# Side-chain substitutions in a minibinder against an AbiEi antitoxin C-terminal domain-containing protein

A site built largely from loops poses a mixed chemical problem. Nonpolar side chains lie among charges and exposed backbone groups, so a binder must cover the former while compensating the latter for any water it displaces. The site studied here belongs to a bacterial AbiEi antitoxin C-terminal domain-containing protein, and the binder was a helical minibinder of 85 residues.

Target sequence: MQLSEFIKERLSLEKYSFSTEELYTAIEKDKKYVKSDLSYLTKKGDIISLRKGFYLIIPPRYSKQAKLPIELYSDNLFKSIDRPYYIGLYSAAKFHGASHQQIQRDYIITSTPTLLDIDKGAINLRFFTISKWPRKNITTKKSDAGYFKISDSVLTAVDLIYHQTKLGGINRMLSVLEELIEEIQVSDLRDLLKWYPHKSALQRFGFLLEELQADEKLTSILFEYIDSNKFYPVLLSPKSNQKPGAVDNKWKVDVNIKLESDL

Starting binder sequence: MGRLSPKARKNLLDFLEMLKEEFPDNPEVQEYADDAIAFLEGGGGAEGLRAQIARTRAMIAYFREREDPLEDQLLWILFYLEAAQ

In silico complex, binder last:
Amino acid sequence: MQLSEFIKERLSLEKYSFSTEELYTAIEKDKKYVKSDLSYLTKKGDIISLRKGFYLIIPPRYSKQAKLPIELYSDNLFKSIDRPYYIGLYSAAKFHGASHQQIQRDYIITSTPTLLDIDKGAINLRFFTISKWPRKNITTKKSDAGYFKISDSVLTAVDLIYHQTKLGGINRMLSVLEELIEEIQVSDLRDLLKWYPHKSALQRFGFLLEELQADEKLTSILFEYIDSNKFYPVLLSPKSNQKPGAVDNKWKVDVNIKLESDL
Amino acid sequence: MGRLSPKARKNLLDFLEMLKEEFPDNPEVQEYADDAIAFLEGGGGAEGLRAQIARTRAMIAYFREREDPLEDQLLWILFYLEAAQ
């Protein structure tokens, strides 16, 4: 089988990526000639070398921007490097109907150790890590290219809040959080609370749920969980230079910034 | 320390006691908690406050390096101490 036939076969099966391992398993040709063909197709823009040993196939419908939607290749990418993953943060929010802005970057959460961010033209991947892999709150969805994994609405929300200092701050995400909150199921919140380790993010989340007028059942469940043990004050925005406020709310969140939507 | 409300002072002391209970065999955490409690009881003026700020920054770095979520509560403490300068 020739490289061009391999690519045509993969596209016919709605597969928009391949590892070099997958390629060499399928091809009978001398690896030296395959490498030359890969370089030629990369130069033409028919494929993208996303990272060493992993390529994207750019079909005609995406050729103008040279960008693939992340759900068409993320599962195969992480299989190729044998690491767990989920699409998270603003990228997962899109799948929950909670994004009102064009996303310039795609966000993936994986296990430790860290991965270097990837910037290949219009494809910009940002990687975040978790030291203990979540038991719940990762769901499977189907794209044209098969299955992929995302955080559910509640994990997406708490991950955004937890990583706020790397994501442009709380005010930038308020409209996204407001939309995500409407999608949160009580059962998913209960699942999250069985394993999620960052109590400070949960305190901030509870405060924001009330500020965004979420269903009282969500805030009651969350508060009962937090109040089941002693908990301590946290800043709403850990890197703000503004003066501390009062921690008079039940969540013990010091509202040290002015909350205002970016609109 | 005239800027700490009774509620903030109580929350601070509760947190420091929790540190002593959760880290009974950790001399660095025990020393920090003891020094912070003594500061809250005795003050020490501007120099005492500056010393407590420095100790709190060091403890933040200690927990940050270990990726311990208690960093967040220490950031809250630091923020209050700096506001009192």

No experiments were involved: both the structures and the effects on binding were predicted by computation. Each candidate was made by a scripted substitution in the incumbent, the best design up to that point, and was ranked against it.

## F15W

The F15W candidate ranked lower than the starting design. In helix 1 of the binder, F15 had rested against target Y232, whereas the tryptophan variant could not be placed reliably. The larger indole may have fitted poorly where a phenyl ring had sat.

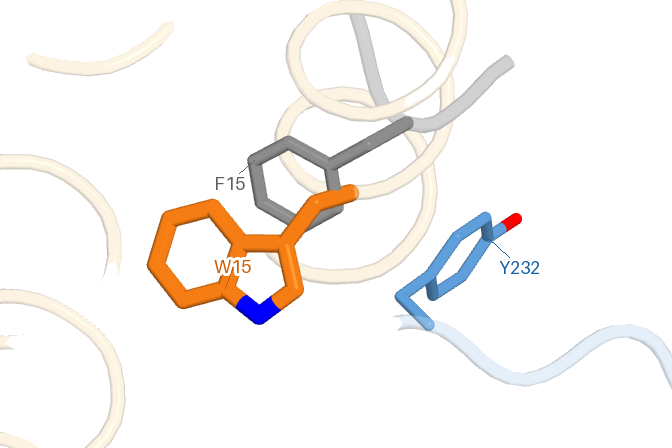
F15W beside target Y232, with the old side chain in gray, the new one in orange and target residues in blue. These views use one predicted model apiece and draw its polar contacts as dashes; only those that persist from model to model count as bonds in the text.

## D72S

Predicted affinity was lower with D72S, in helix 4. The aspartate had lain against target S200, hydrogen-bonded to it and formed a salt bridge with target R204. No dependable binding mode emerged with serine, which is shorter and lacks the charge to pair with arginine.

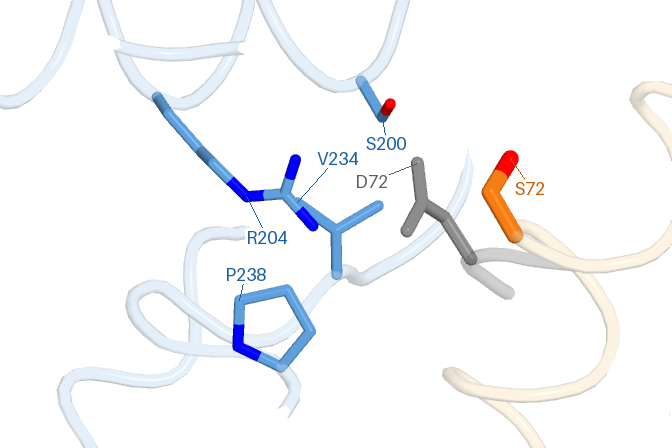
D72S superimposed on the earlier design's pose, near target S200 and R204.

## Q73N

Q73N was predicted to strengthen binding, and this candidate became the incumbent. Glutamine at this helix 4 position had leaned on target Y232 and V234. Asparagine, one methylene shorter, instead hydrogen-bonded to the backbone of target Y232 and P233. Shortening the side chain apparently aligned its amide with main-chain groups that the loop left available.

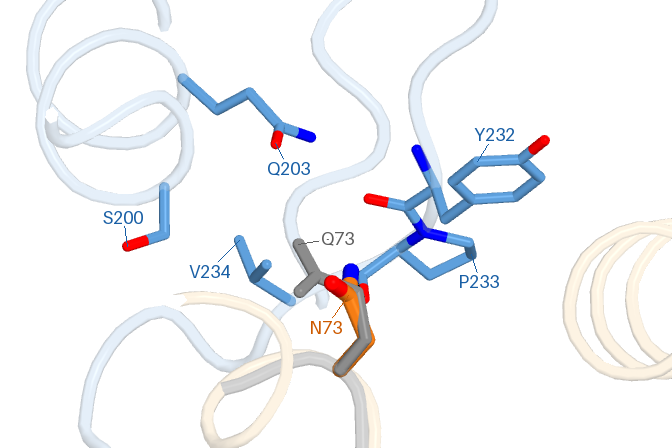
Q73N with target Y232, P233 and V234.

## F79Y

F79Y, also in helix 4, was predicted to be tolerated, ranking about level with the incumbent, and was not kept. Phenylalanine had contacted target L235, Q242, K243 and N256; tyrosine met L235 and P244 and hydrogen-bonded to the backbone of S240. Meanwhile, binder Y80 lost its hydrogen bond to target D254, which may have cancelled any gain.

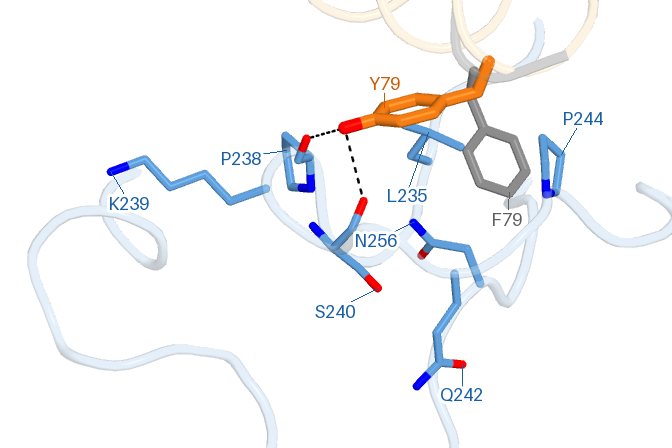
F79Y among target L235, S240, Q242, P244 and N256.

## Y80F

At the next position, Y80F left predicted affinity essentially unchanged, so the incumbent stood. Tyrosine had hydrogen-bonded to target D254 and the backbone of G245, while phenylalanine made no persistent contact. Those bonds perhaps did little more than repay the cost of removing water from the hydroxyl.

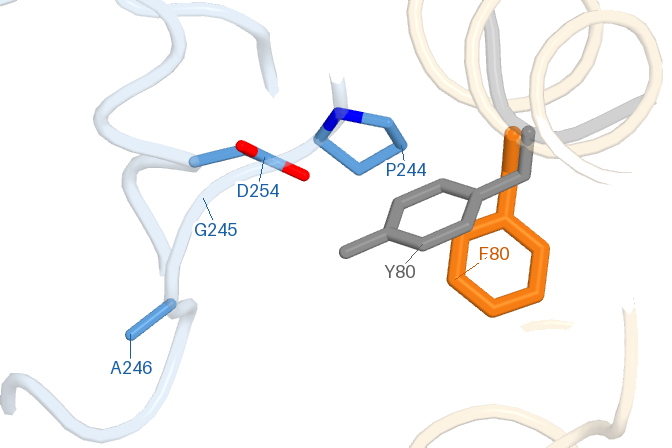
Y80F near target P244, G245 and D254.

## W76K

W76K was predicted to be severely damaging. From helix 4, the tryptophan had covered target P233, V234, L235 and D254 and hydrogen-bonded to D254. The lysine variant had no well-defined placement. Although lysine could in principle pair with aspartate, its thin, flexible chain probably could not replace the broad nonpolar face of the indole.

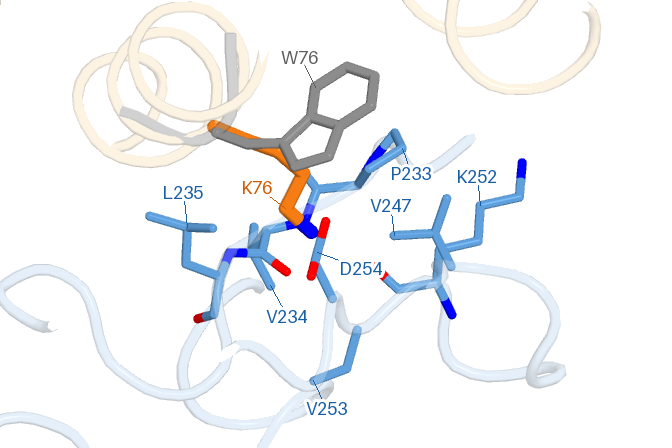
W76K overlaid on the earlier design's pose, with target P233, V234, L235 and D254.

## D72S in the Q73N background

Applied to the incumbent carrying Q73N, D72S ranked far lower. Binder D72 had still engaged target S200 and R204, and with serine the geometry of the complex was again uncertain. The backbone hydrogen bonds made by binder N73 evidently could not make up for the missing carboxylate.

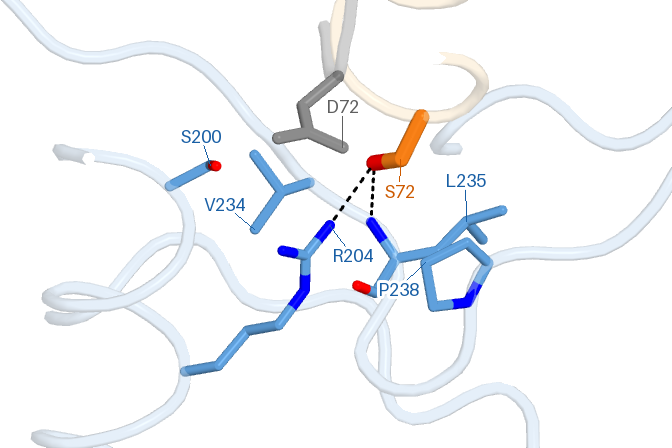
D72S with target S200, R204 and V234.

## F15I

The F15I candidate underperformed in silico by a wide margin. The contact between binder F15 and target Y232 gave way to an unresolved binding mode. Isoleucine is hydrophobic, but it is branched and offers no flat ring. Together with F15W, this suggested a preference for the particular size and shape of phenylalanine.

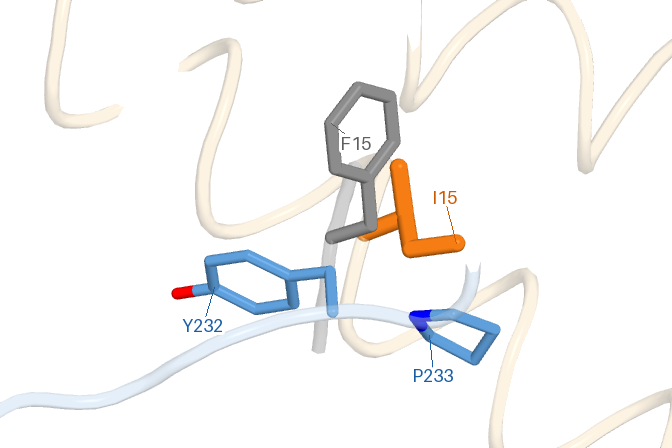
F15I laid over the earlier design's pose, beside target Y232 and P233.

## Y80K

Predicted affinity was higher with Y80K, making Q73N+Y80K the incumbent. Lysine preserved the hydrogen bond to the backbone of target G245 and replaced tyrosine's hydrogen bond to target D254 with a salt bridge. Since removing the hydroxyl had made little difference, the gain plausibly came from bringing a positive charge near the carboxylate.

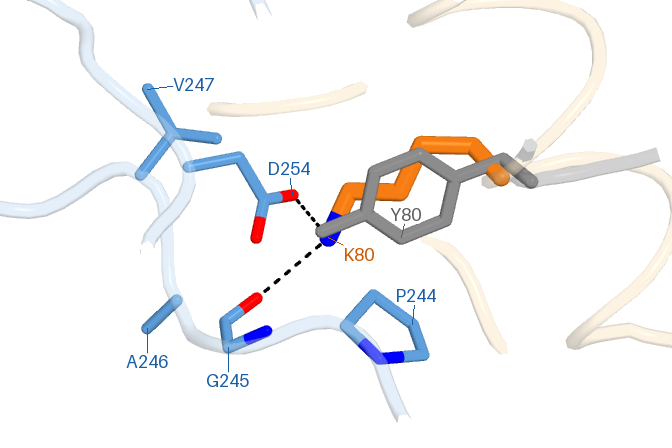
Y80K with target P244, G245 and D254.

## D72A

D72A was predicted to weaken binding greatly. A methyl group can supply neither the hydrogen bond to target S200 nor the salt bridge to target R204, and the candidate found no convincing position on the target. Alanine favors helices, so the penalty more likely reflected lost polar contacts than a disturbed helix 4.

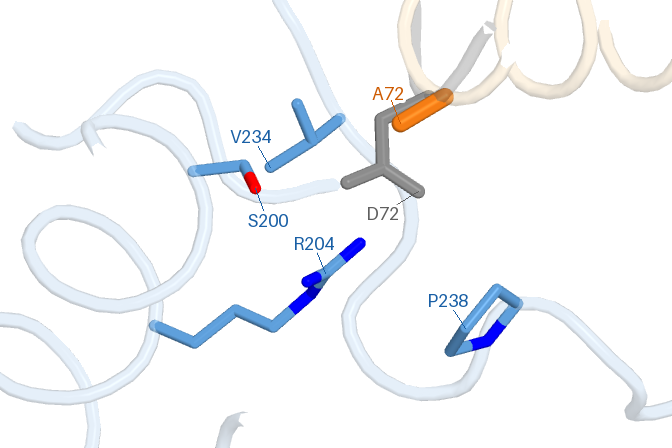
D72A superimposed on the earlier design's pose, with target S200 and R204.

## N73M

N73M ranked far lower than the incumbent. Asparagine had bonded to the backbone of target Y232 and P233, but methionine yielded no trustworthy model of the complex. Its longer, largely nonpolar side chain presumably could not satisfy those backbone groups.

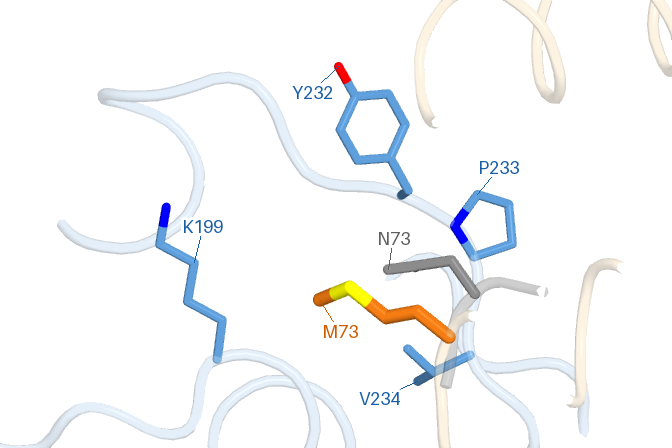
N73M near target K199, Y232, P233 and V234.

## K7N

K7N, in helix 1, was predicted to be tolerated without benefit and was not carried forward. The lysine's salt bridge with target D248 was replaced by a glancing contact with target V247, and binder K80 lost its hydrogen bond to target G245. The contacts did not explain why these losses cost so little.

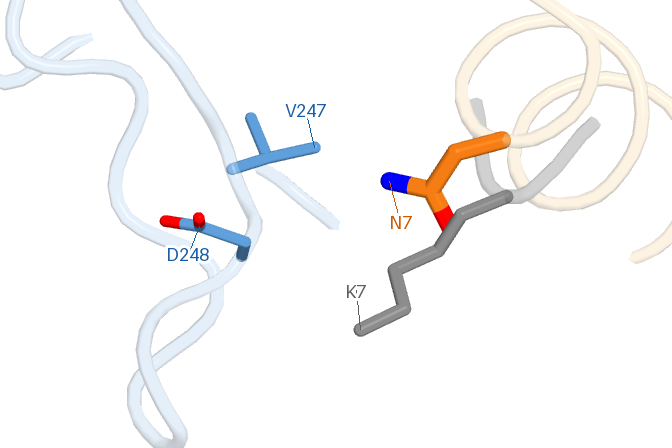
K7N beside target V247 and D248.

## N73L

Predicted affinity was much lower with N73L. Leucine resembles asparagine in shape but has no amide to offer the backbone of target Y232 and P233, and this variant could not be positioned with confidence. As with methionine, the likely deficit was hydrogen bonding, while the original glutamine indicated that the amide's reach also mattered.

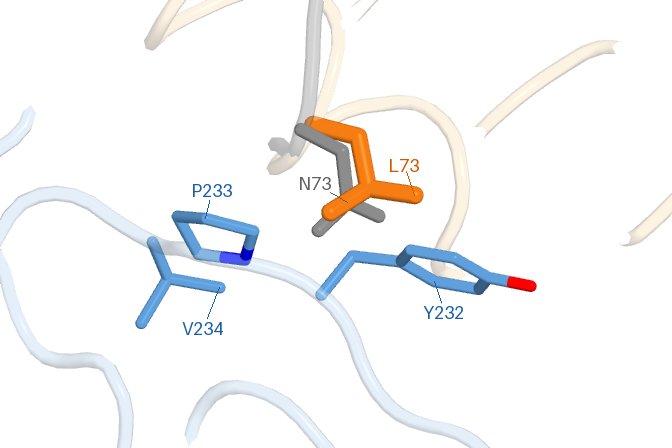
N73L with target Y232, P233 and V234.

## F79R

The F79R candidate ranked about the same as the incumbent, which was retained. In this background, phenylalanine had touched target L235, N241, K243, P244 and N256. Arginine kept only L235 and P244, and the salt bridge between binder K7 and target D248 disappeared. The ring's additional contacts therefore seemed to contribute little.

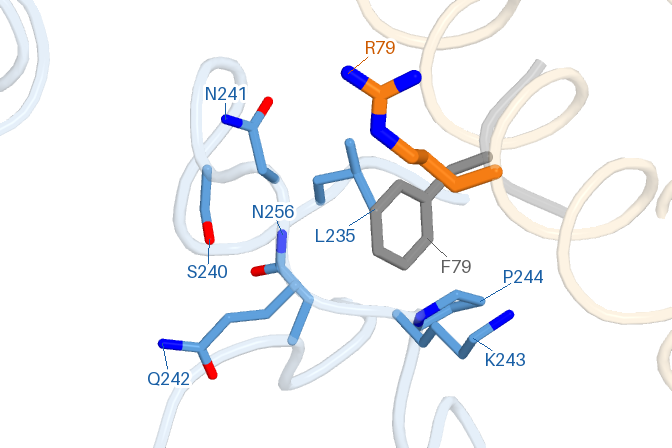
F79R among target L235, N241, K243, P244 and N256.

## F79A

F79A outperformed the incumbent in silico and was adopted. Alanine maintained contact with target L235 and P244 while giving up N241, K243 and N256. Arginine had reached the same residues without a gain, so contacts alone did not account for the result. A small, helix-favoring residue may have suited this position better than the bulkier phenylalanine, tyrosine or arginine.

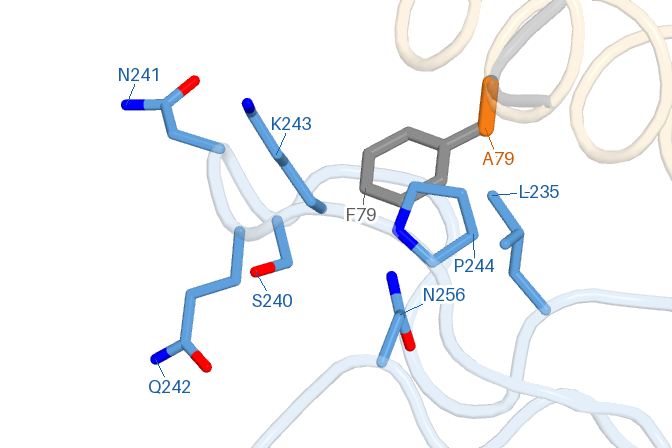
F79A among target L235, N241, K243, P244 and N256.

## Q73N+F79A+Y80K

The best design overall was Q73N+F79A+Y80K, which ranked far higher than the starting design and had a confidently predicted interface.

Final binder sequence: MGRLSPKARKNLLDFLEMLKEEFPDNPEVQEYADDAIAFLEGGGGAEGLRAQIARTRAMIAYFREREDPLEDNLLWILAKLEAAQ

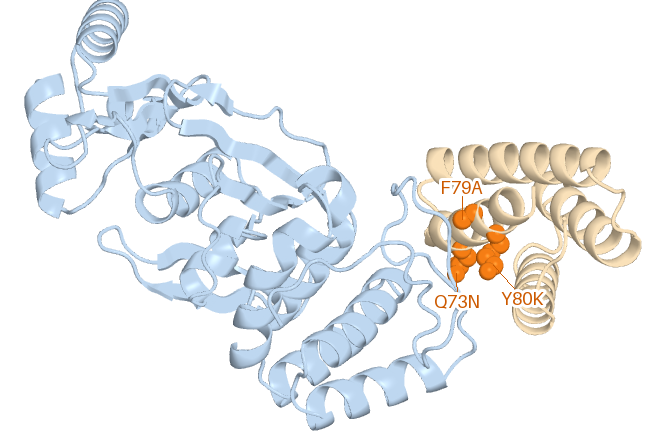
The whole final complex, with the target in pale blue, the binder in pale orange and the side chains that differ from the start as orange spheres.

In the final model, helix 4 carried most of the interface, extending to binder A83 against target P244. From helix 1, binder F15 and M18 met target Y232, binder N11 met target P233, and binder K7 hydrogen-bonded to the backbone of target V247. Binder R64 lay near the like-charged target K239, a possible repulsion that went untested.

The predictions favored a binder with an aspartate at 72 for target S200 and R204, a short amide at 73 for the backbone of target Y232 and P233, a tryptophan at 76 across target P233 to L235 and D254, and a phenylalanine at 15 against target Y232. Binder positions 79 and 80 were more permissive, with alanine preferred at 79 and lysine at 80, although the final model showed that lysine contacting target P244 and G245 without the D254 salt bridge. They argued against small neutral residues at 72, nonpolar side chains at 73, lysine at 76, and a larger ring or branched chain at 15.